# Nanobody substitutions against a DUF1292 domain-containing protein

Target, a DUF1292 domain-containing protein from Methanobacterium: MDKDEFVEQISKGQENVVGVEFDENEVDVVYDVTDPDTGEYDPLVVIDTANMAHEHKINGKLLSLNFFEDGDLRCARLCLNIDILNDDDLLL

Starting nanobody, numbered sequentially along the chain: EVQVVESGGGLVQPGGSLRLSCAASGFTFSVKNRIMAWYRQAPGNQHERVAIIFVSGRTKYPDSVKGRFTISRDNAKNTGYLQMNSLKSEDTAVYYCARVPSAPGGPLFDRYWGQGTQVTVSS

Folding the sequences together gives this model.
């Protein structure tokens, strides 16, 4: 699966996927985890994201998980080892 | 390496319209698979994000430009756009297209802006 197909597969049906970038053996995925009602971090989405990251950590795939803000966005950045990815690894 | 060149700025009267372009080169992906955002900076002010289009196609705008600005992309031309309508003097700034969001020090951190394109709204 080429990189364009991978990005299209993980972003279909997931409106909160902000972006996907590849750097050598890494992929970074950025998710919008903003609560639309409050403008703050959505606690349920944050917990779901952290649980997904924990599963990747157990499987040796996780490089990092970071939360950050950019204006009105509250984001989660998930960085994974690219050699073992499939499209299911990045569904929330 | 990715390079971006902004164009389409100029002098316009209040209430007028402009369409900015963001031509990108050096991509490993098509434009549709990259985050695109537009920022602006007036002298003495901080950068302000005025539009973002997610890889999913979802868009967001701050209240200051919502309803007046529209971000889009044309994958066939490898180009992003910012349509600016109902322009006000407060929109006067240098406009940049950039990758966003990124954590500092990460591979998605935006380290370069193009030269930008000047938009001047003058009565």
């Amino acid at each position: 699966m080429d990189k364009d197909e991978f990005v299209e597969q993980i972003s279909k049906g997931q409106e909160n996927v902000v972006g996907v970038e590849f750097d050598e053996n890494e992929v970074d995925v950025v998710y919008d985890v903003t609560d639309p009602d409050t403008g703050e971090y959505d606690p349920l989405v944050v917990i779901d994201t952290a649980n997904m990251a924990h599963e990747h950590k157990i499987n040796g795939k996780l490089l990092s998980l970071n939360f950050f803000e950019d204006g009105d966005l509250r984001c989660a950045r998930l960085c994974l080892n690219i050699d073992i990815l499939n499209d299911d690894d990045l569904l929330l | 390496e990715v390079q971006v060149v902004e164009s389409g700025g100029g002098l316009v009267q209040p209430g007028g319209s402009l369409r900015l372009s963001c031509a990108a080169s050096g991509f490993t992906f098509s434009v549709k698979n990259r985050i695109m955002a537009w920022y602006r900076q007036a002298p003495g002010n901080q950068h302000e994000r005025v539009a973002i289009i997610f890889v999913s196609g979802r868009t967001k705008y701050p209240d200051s430009v919502k309803g007046r600005f529209t971000i889009s992309r044309d994958n066939a031309k490898n180009t992003g756009y910012l349509q600016m309508n109902s322009l006000k003097s407060e929109d006067t700034a240098v406009y940049y297209c950039a990758r966003v969001p990124s954590a500092p020090g990460g591979p998605l951190f935006d380290r370069y802006w193009g030269q930008g394109t000047q938009v001047t709204v003058s009565s």

All structures described here, and all gains, losses and neutral effects, were computed rather than measured.

## CDR1 and the loops over the target's strands

The first candidate altered the binder by S30R, which loosened its predicted grip relative to the starting design, the initial parent. Ser30 in CDR1 had only grazed the target's helical Asp4. Arginine can pair with an aspartate, but this variant could not be placed reliably, so the longer side chain may have fitted poorly beside the helix.

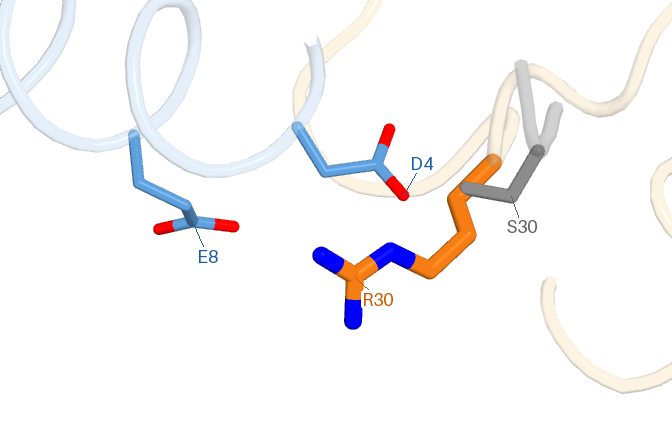
S30R near target Asp4 and Glu8, with the old side chain in gray, the new one in orange and target residues in blue. Only one of the repeated predictions is pictured each time, with dashes for its possible hydrogen bonds; only those that persist from model to model count as bonds in the text.

Together, V55A and R99L were predicted to disfavor complex formation. In the parent, Val55 of CDR2 lay against target Val18 and Gly19 and shared a backbone hydrogen bond with Val18, while Arg99 of CDR3 formed a salt bridge with target Glu21. No dependable structure emerged, and either the smaller nonpolar surface or the lost charge could have been responsible.

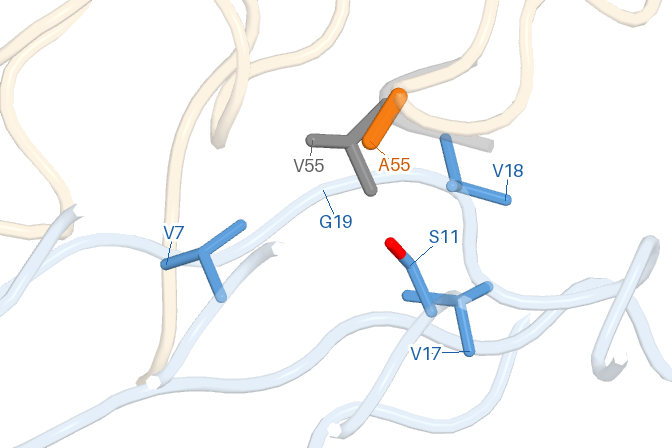
V55A laid onto the parent's pose, with target Val7, Ser11 and Val17 to Gly19.

The variant carrying V55L and P101A engaged the target less strongly in the model than the parent did. Binder Val55 and Pro101 had both rested on target Val18. The replacements were still nonpolar, which suggested that shape mattered here, although the uncertain pose gave no way to separate their effects.

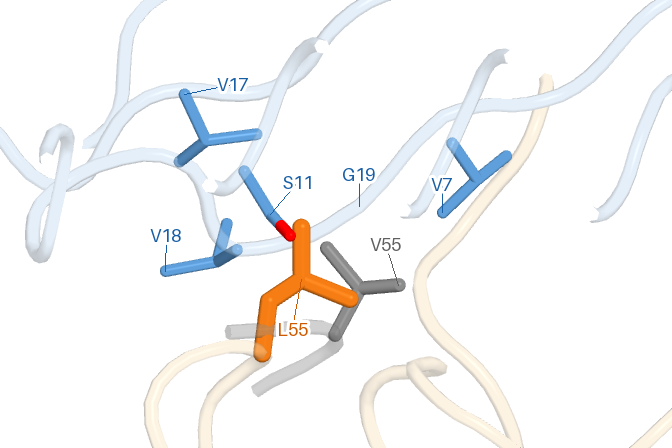
V55L with target Val7, Ser11 and Val17 to Gly19.

The next substitution evaluated was N33F, which hurt predicted binding. The parent's Asn33 sat against target Asp4 and Val7 and hydrogen-bonded to the aspartate. A phenyl ring cannot make that bond and needs more room, either of which might explain why the candidate had no well-defined placement.

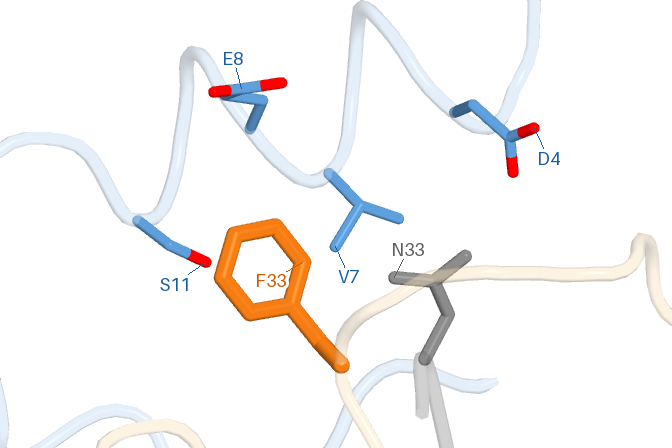
N33F with target Asp4, Val7, Glu8 and Ser11.

Combining F54L with L108F gave a looser predicted binder than the parent. Binder Phe54 had covered target Val18, Asp32 and Leu73, and binder Leu108 had met target Glu21 and Asp28. The pair removed an aromatic ring from a largely nonpolar patch and introduced one at a position facing acidic residues. Both were plausible costs, but the new contacts remained unresolved.

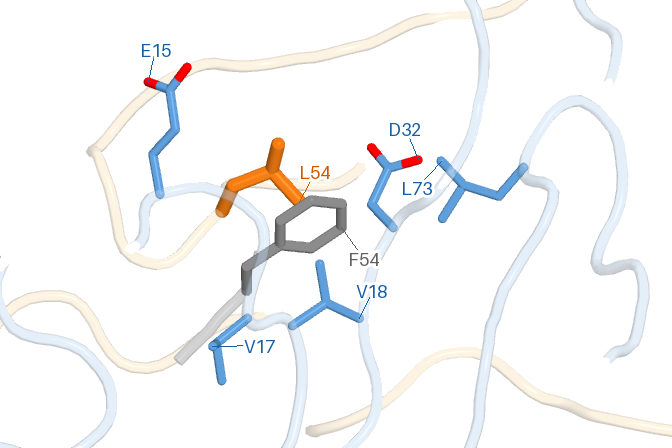
F54L with target Glu15, Val17, Val18, Asp32 and Leu73.

For K32S, the model expected binding to rise. Binder Lys32 had made no lasting contact, whereas Ser32 hydrogen-bonded to target Asp4, and binder Ile52 also came to rest on target Leu73. A short hydroxyl side chain apparently suited this spot better than a long, flexible cation, despite the nearby negative charge. This candidate became the parent.

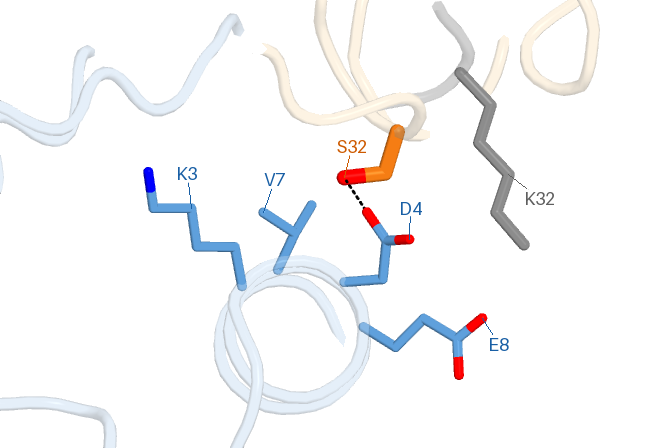
K32S with target Lys3, Asp4, Val7 and Glu8.

Altering the new parent by N33M greatly loosened its computed grip. Binder Asn33 now only brushed target Val7, Val20, Glu21 and Phe22, and the variant had no trustworthy pose, so the contacts did not explain the size of the loss. Taken with N33F, it suggested that larger nonpolar side chains were unwelcome here.

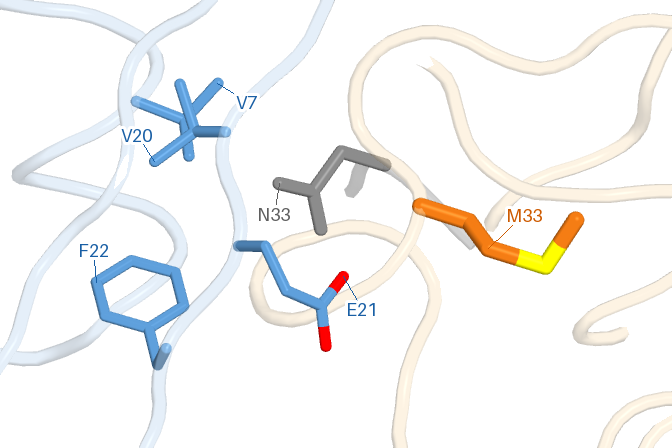
N33M laid onto the parent's pose, with target Val7 and Val20 to Phe22.

## CDR3 and the acidic stretch around target Glu21

P101R with R111Y likely disfavored complex formation, according to the model. The parent's Pro101 touched target Val18, and its Arg111 formed a salt bridge with target Asp23. The candidate gave up both a rigid loop residue and that charge pair. It could not be positioned with confidence, and neither substitution could be singled out.

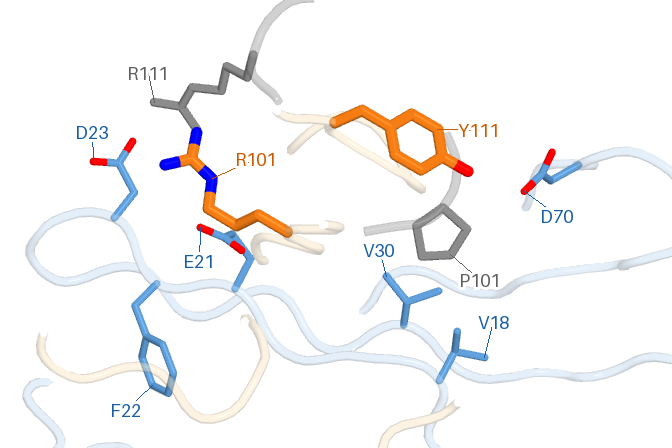
P101R and R111Y laid onto the parent's pose, with target Val18, Glu21 to Asp23, Val30 and Asp70.

The variant with P101R alone was predicted to engage the target about as strongly as the parent. Binder Arg101 just reached target Glu21, in place of the proline's contact with Val18, and the pose shifted. Binder Phe54 and Val55 gained packing on target Leu73 and Val18, respectively, and binder Ser56 hydrogen-bonded to the backbone of target Glu15. Those gains seemed to be offset as binder Tyr39, Val100 and Arg111 lost their respective contacts with target Asp70, Val30 and Asp23. The parent was kept.

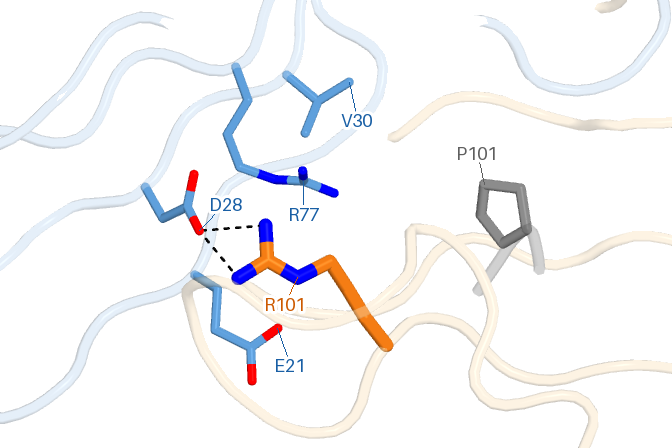
P101R with target Glu21, Asp28, Val30 and Arg77, the parent laid onto the new pose.

R111Y was also evaluated alone, and it neither helped nor hurt predicted binding appreciably. Binder Tyr111 found no stable partner to replace the salt bridge with target Asp23. In a shifted pose, binder Phe54 gained packing on target Leu73, while binder Val100 left target Glu21 and Val30. The bridge thus appeared dispensable, and two individually tolerated substitutions had been costly together. The parent was unchanged.

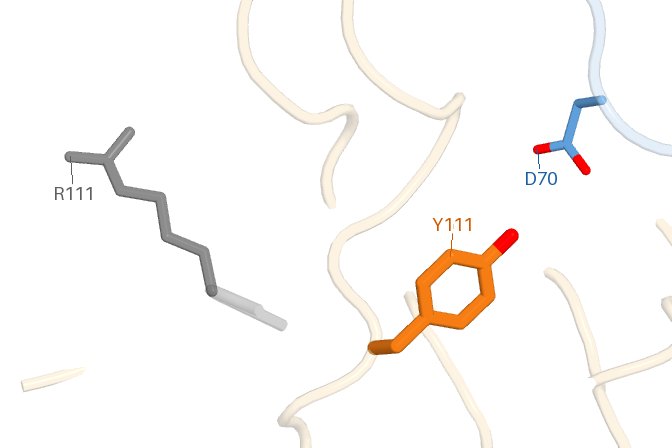
R111Y with target Asp70, the parent laid onto the new pose.

## CDR2 and CDR3 across the strand face

The I52M candidate was a far looser predicted binder than the parent. Ile52 in CDR2 had nestled against target Val18 and Leu73. Methionine is also hydrophobic, but it is longer, unbranched and more flexible. The compact shape of isoleucine may have mattered, though there was no reliable complex in which to check this.

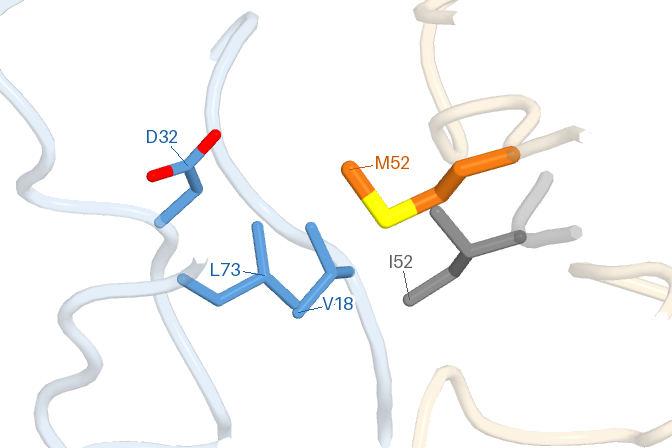
I52M with target Val18, Asp32 and Leu73.

For S102L with R111Y, the model expected binding to fall. Binder Ser102 had lightly touched target Phe68 and Asp70, and binder Arg111 had paired with target Asp23. Where the new side chains sat was unclear. Since R111Y alone had been about neutral, the cost probably came from the leucine in this version of the loop, or from the combination.

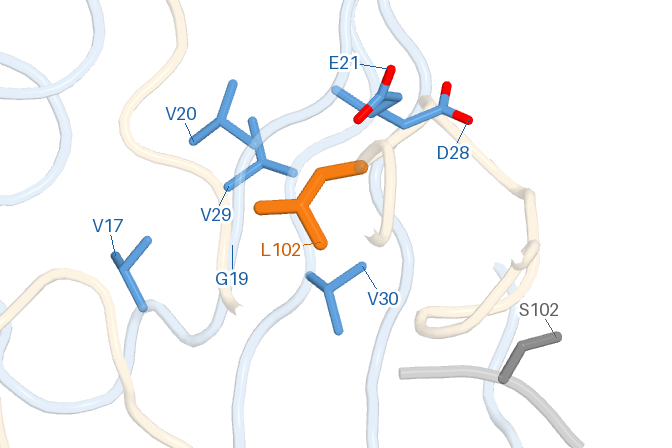
S102L laid onto the parent's pose, with target Val17, Gly19 to Glu21 and Asp28 to Val30.

The binder was next altered by V55T and S56R, and its predicted hold weakened sharply. Its Val55 had made backbone hydrogen bonds with target Val17 and Val18 and lain against Val17 and Gly19, while its Ser56 skimmed target Glu15. A polar hydroxyl at 55 or a bulky arginine at 56 could have disturbed this close backbone pairing, but no convincing pose was obtained.

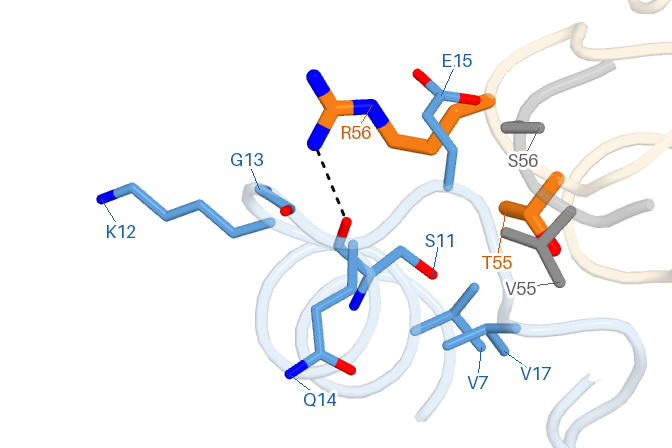
V55T and S56R with target Val7, Ser11 to Glu15 and Val17.

N33L with P101Y was predicted to disfavor complex formation strongly. Binder Asn33 had been in glancing contact with target Val7 and Val20 to Phe22, and binder Pro101 had leaned on target Val18. The variant's arrangement was uncertain. The loss agreed with the other nonpolar replacements of Asn33, although the large tyrosine could also have contributed.

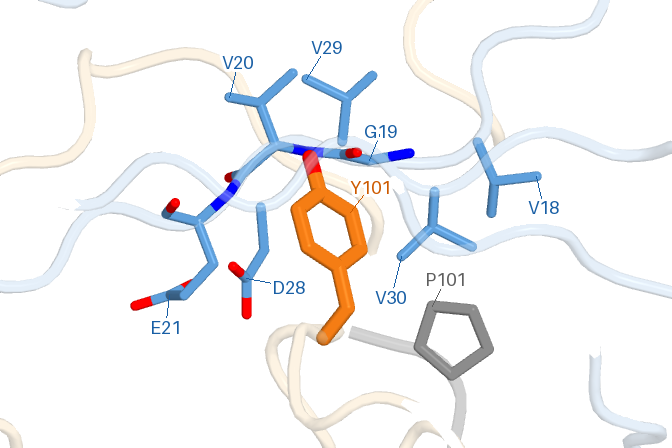
P101Y laid onto the parent's pose, with target Val18 to Glu21 and Asp28 to Val30.

The variant combining P101R and L108G engaged the target more strongly in the model than the parent did. Where Pro101 had met target Val18, binder Arg101 lay along target Glu21 and formed a salt bridge with it. Binder Leu108 had scarcely reached target Asp28 and Arg77, and Gly108 only grazed target Phe68.

Elsewhere, binder Phe54, Val55 and Ser56 made the same gains as with P101R alone, while binder Tyr39 lost its hydrogen bond and packing with target Asp70, and binder Ile52 left target Leu73. Because P101R alone had been about neutral, glycine appeared to make the difference, perhaps by freeing CDR3 to position the arginine. Both substitutions were carried forward.

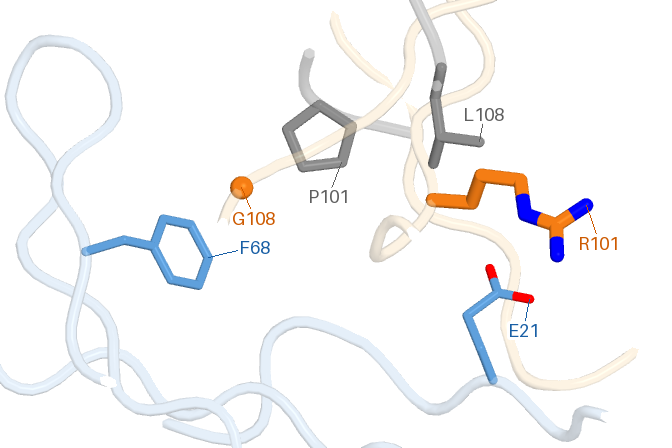
P101R and L108G with target Glu21 and Phe68, the previous parent laid onto the new pose.

## The aromatic side chains of CDR2 and CDR3

Binding was then computed for F54V, which hurt it badly. The ring of binder Phe54 had spanned target Val17, Val18, Asp32 and Leu73. Valine was probably too short to cover that patch, and the model settled on no clear pose. The earlier loss with the pair containing F54L fitted the same reading.

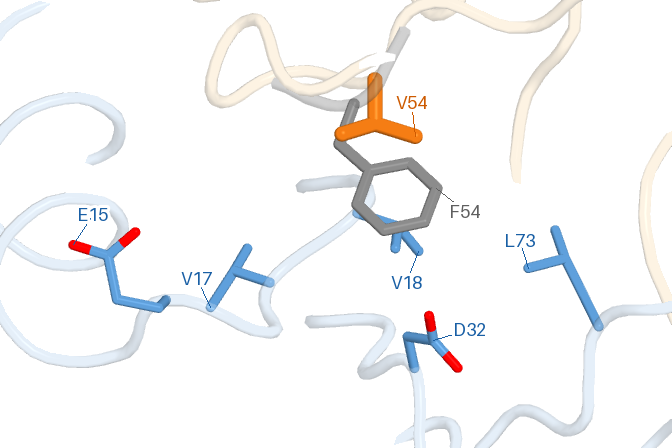
F54V with target Glu15, Val17, Val18, Asp32 and Leu73.

F109K produced a much looser predicted binder than the parent. Binder Phe109 had sat against target Val30, Phe68, Asp70 and Cys75. Although lysine might in principle pair with the aspartate, no credible placement was found. This mostly nonpolar surface seemed to need a broad hydrophobic side chain more than an opposite charge.

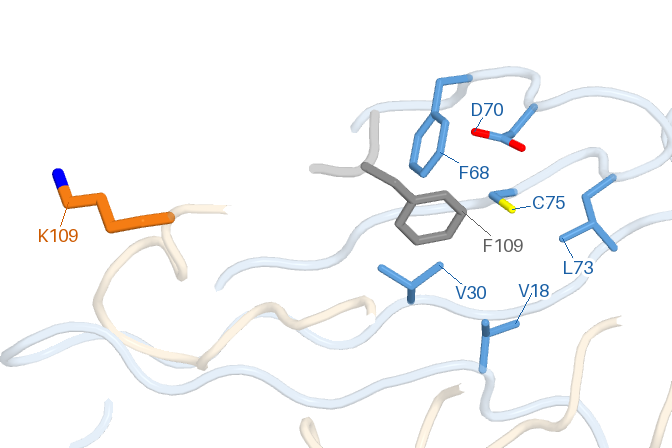
F109K laid onto the parent's pose, with target Val18, Val30, Phe68, Asp70, Leu73 and Cys75.

## CDR3 between target Glu21 and Arg77

For R101T with S102L, the model expected binding to rise. Binder Thr101 gave up the salt bridge to target Glu21 and kept no steady contact. Binder Leu102 traded the serine's hydrogen bond to target Arg77 for packing across Gly19, Val20, Glu21, Asp28, Val30 and Arg77. In addition, binder Pro107 gained contact with target Phe68 and a backbone hydrogen bond to Arg77, and binder Phe109 reached target Val18.

The broader packing plausibly outweighed the lost polar interactions. However, neither substitution was tried alone, and S102L had fared worse alongside R111Y in an earlier parent, so any benefit from leucine probably depended on the surrounding loop. This candidate became the parent.

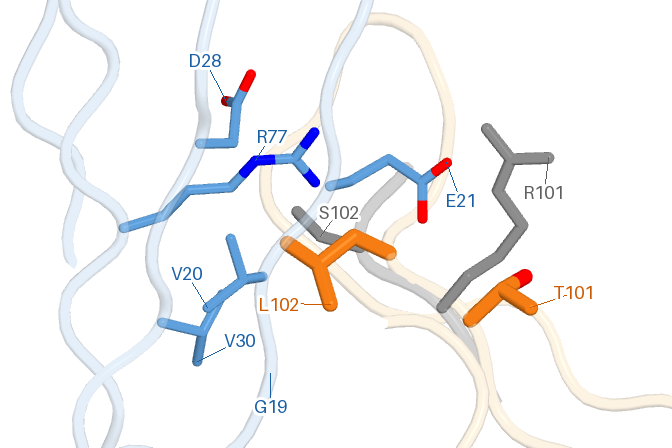
R101T and S102L with target Gly19 to Glu21, Asp28, Val30 and Arg77.

## The target's helix and adjoining loop

Altering the binder by V31S and S56G loosened its predicted grip. Binder Val31 had pressed against target Asp4 and Val7, whereas Ser31 only brushed Asp4. Binder Ser56 had fitted against target Ser11, Glu15 and Val17, hydrogen-bonding to the backbones of the latter two, whereas Gly56 kept just a faint contact with Ser11. Both smaller residues shed interactions, so either could have caused the loss, and the parent was retained.

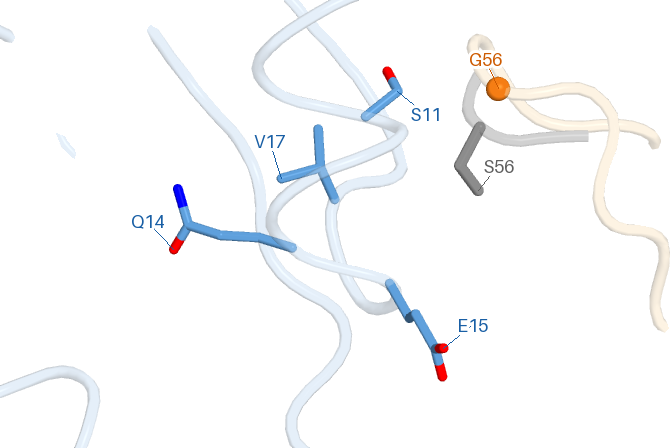
S56G with target Ser11, Gln14, Glu15 and Val17.

## The whole interface

The best design overall carried K32S, P101T, S102L and L108G relative to the start: EVQVVESGGGLVQPGGSLRLSCAASGFTFSVSNRIMAWYRQAPGNQHERVAIIFVSGRTKYPDSVKGRFTISRDNAKNTGYLQMNSLKSEDTAVYYCARVTLAPGGPGFDRYWGQGTQVTVSS

Its predicted binding was far better than the starting design's, and its interface was modelled with moderate confidence.

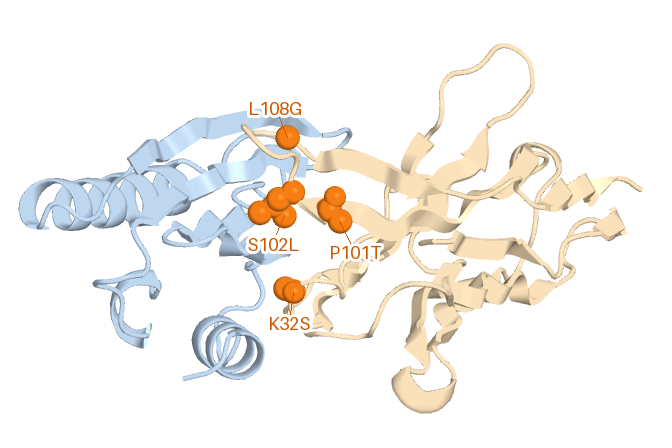
The final complex, with the target in pale blue, the binder in pale orange and side chains that differ from the start as orange spheres.

The predictions favored a binder that covered the target's strands with well-fitted nonpolar side chains. That meant aromatic rings at binder positions 54, over target Val18 and Leu73, and 109, over target Val30 and Phe68. It also meant binder Ile35 and Val55 against target Val18 and Gly19, with Val55 pairing backbone to backbone. Binder Leu102 extended this coverage when accompanied by Thr101 and Gly108.

Around that core, the favored design placed binder Val31 on the target's helix and Ser56 against the backbone of the adjoining loop. Serine was preferred to lysine at binder position 32, although its hydrogen bond was not among the final contacts. Binder Arg49 formed salt bridges with target Asp70 and Asp72, binder Lys60 with target Asp32, and binder Arg111 with target Asp70, while the CDR3 backbone hydrogen-bonded to target Arg77.

The predictions disfavored larger nonpolar residues at binder position 33, arginine at 30, methionine at 52, valine at 54 and lysine at 109, as well as every tested pair that replaced Val55 or Ser56. Although the target is acidic, they rewarded close packing and backbone hydrogen bonds more consistently than added positive charge.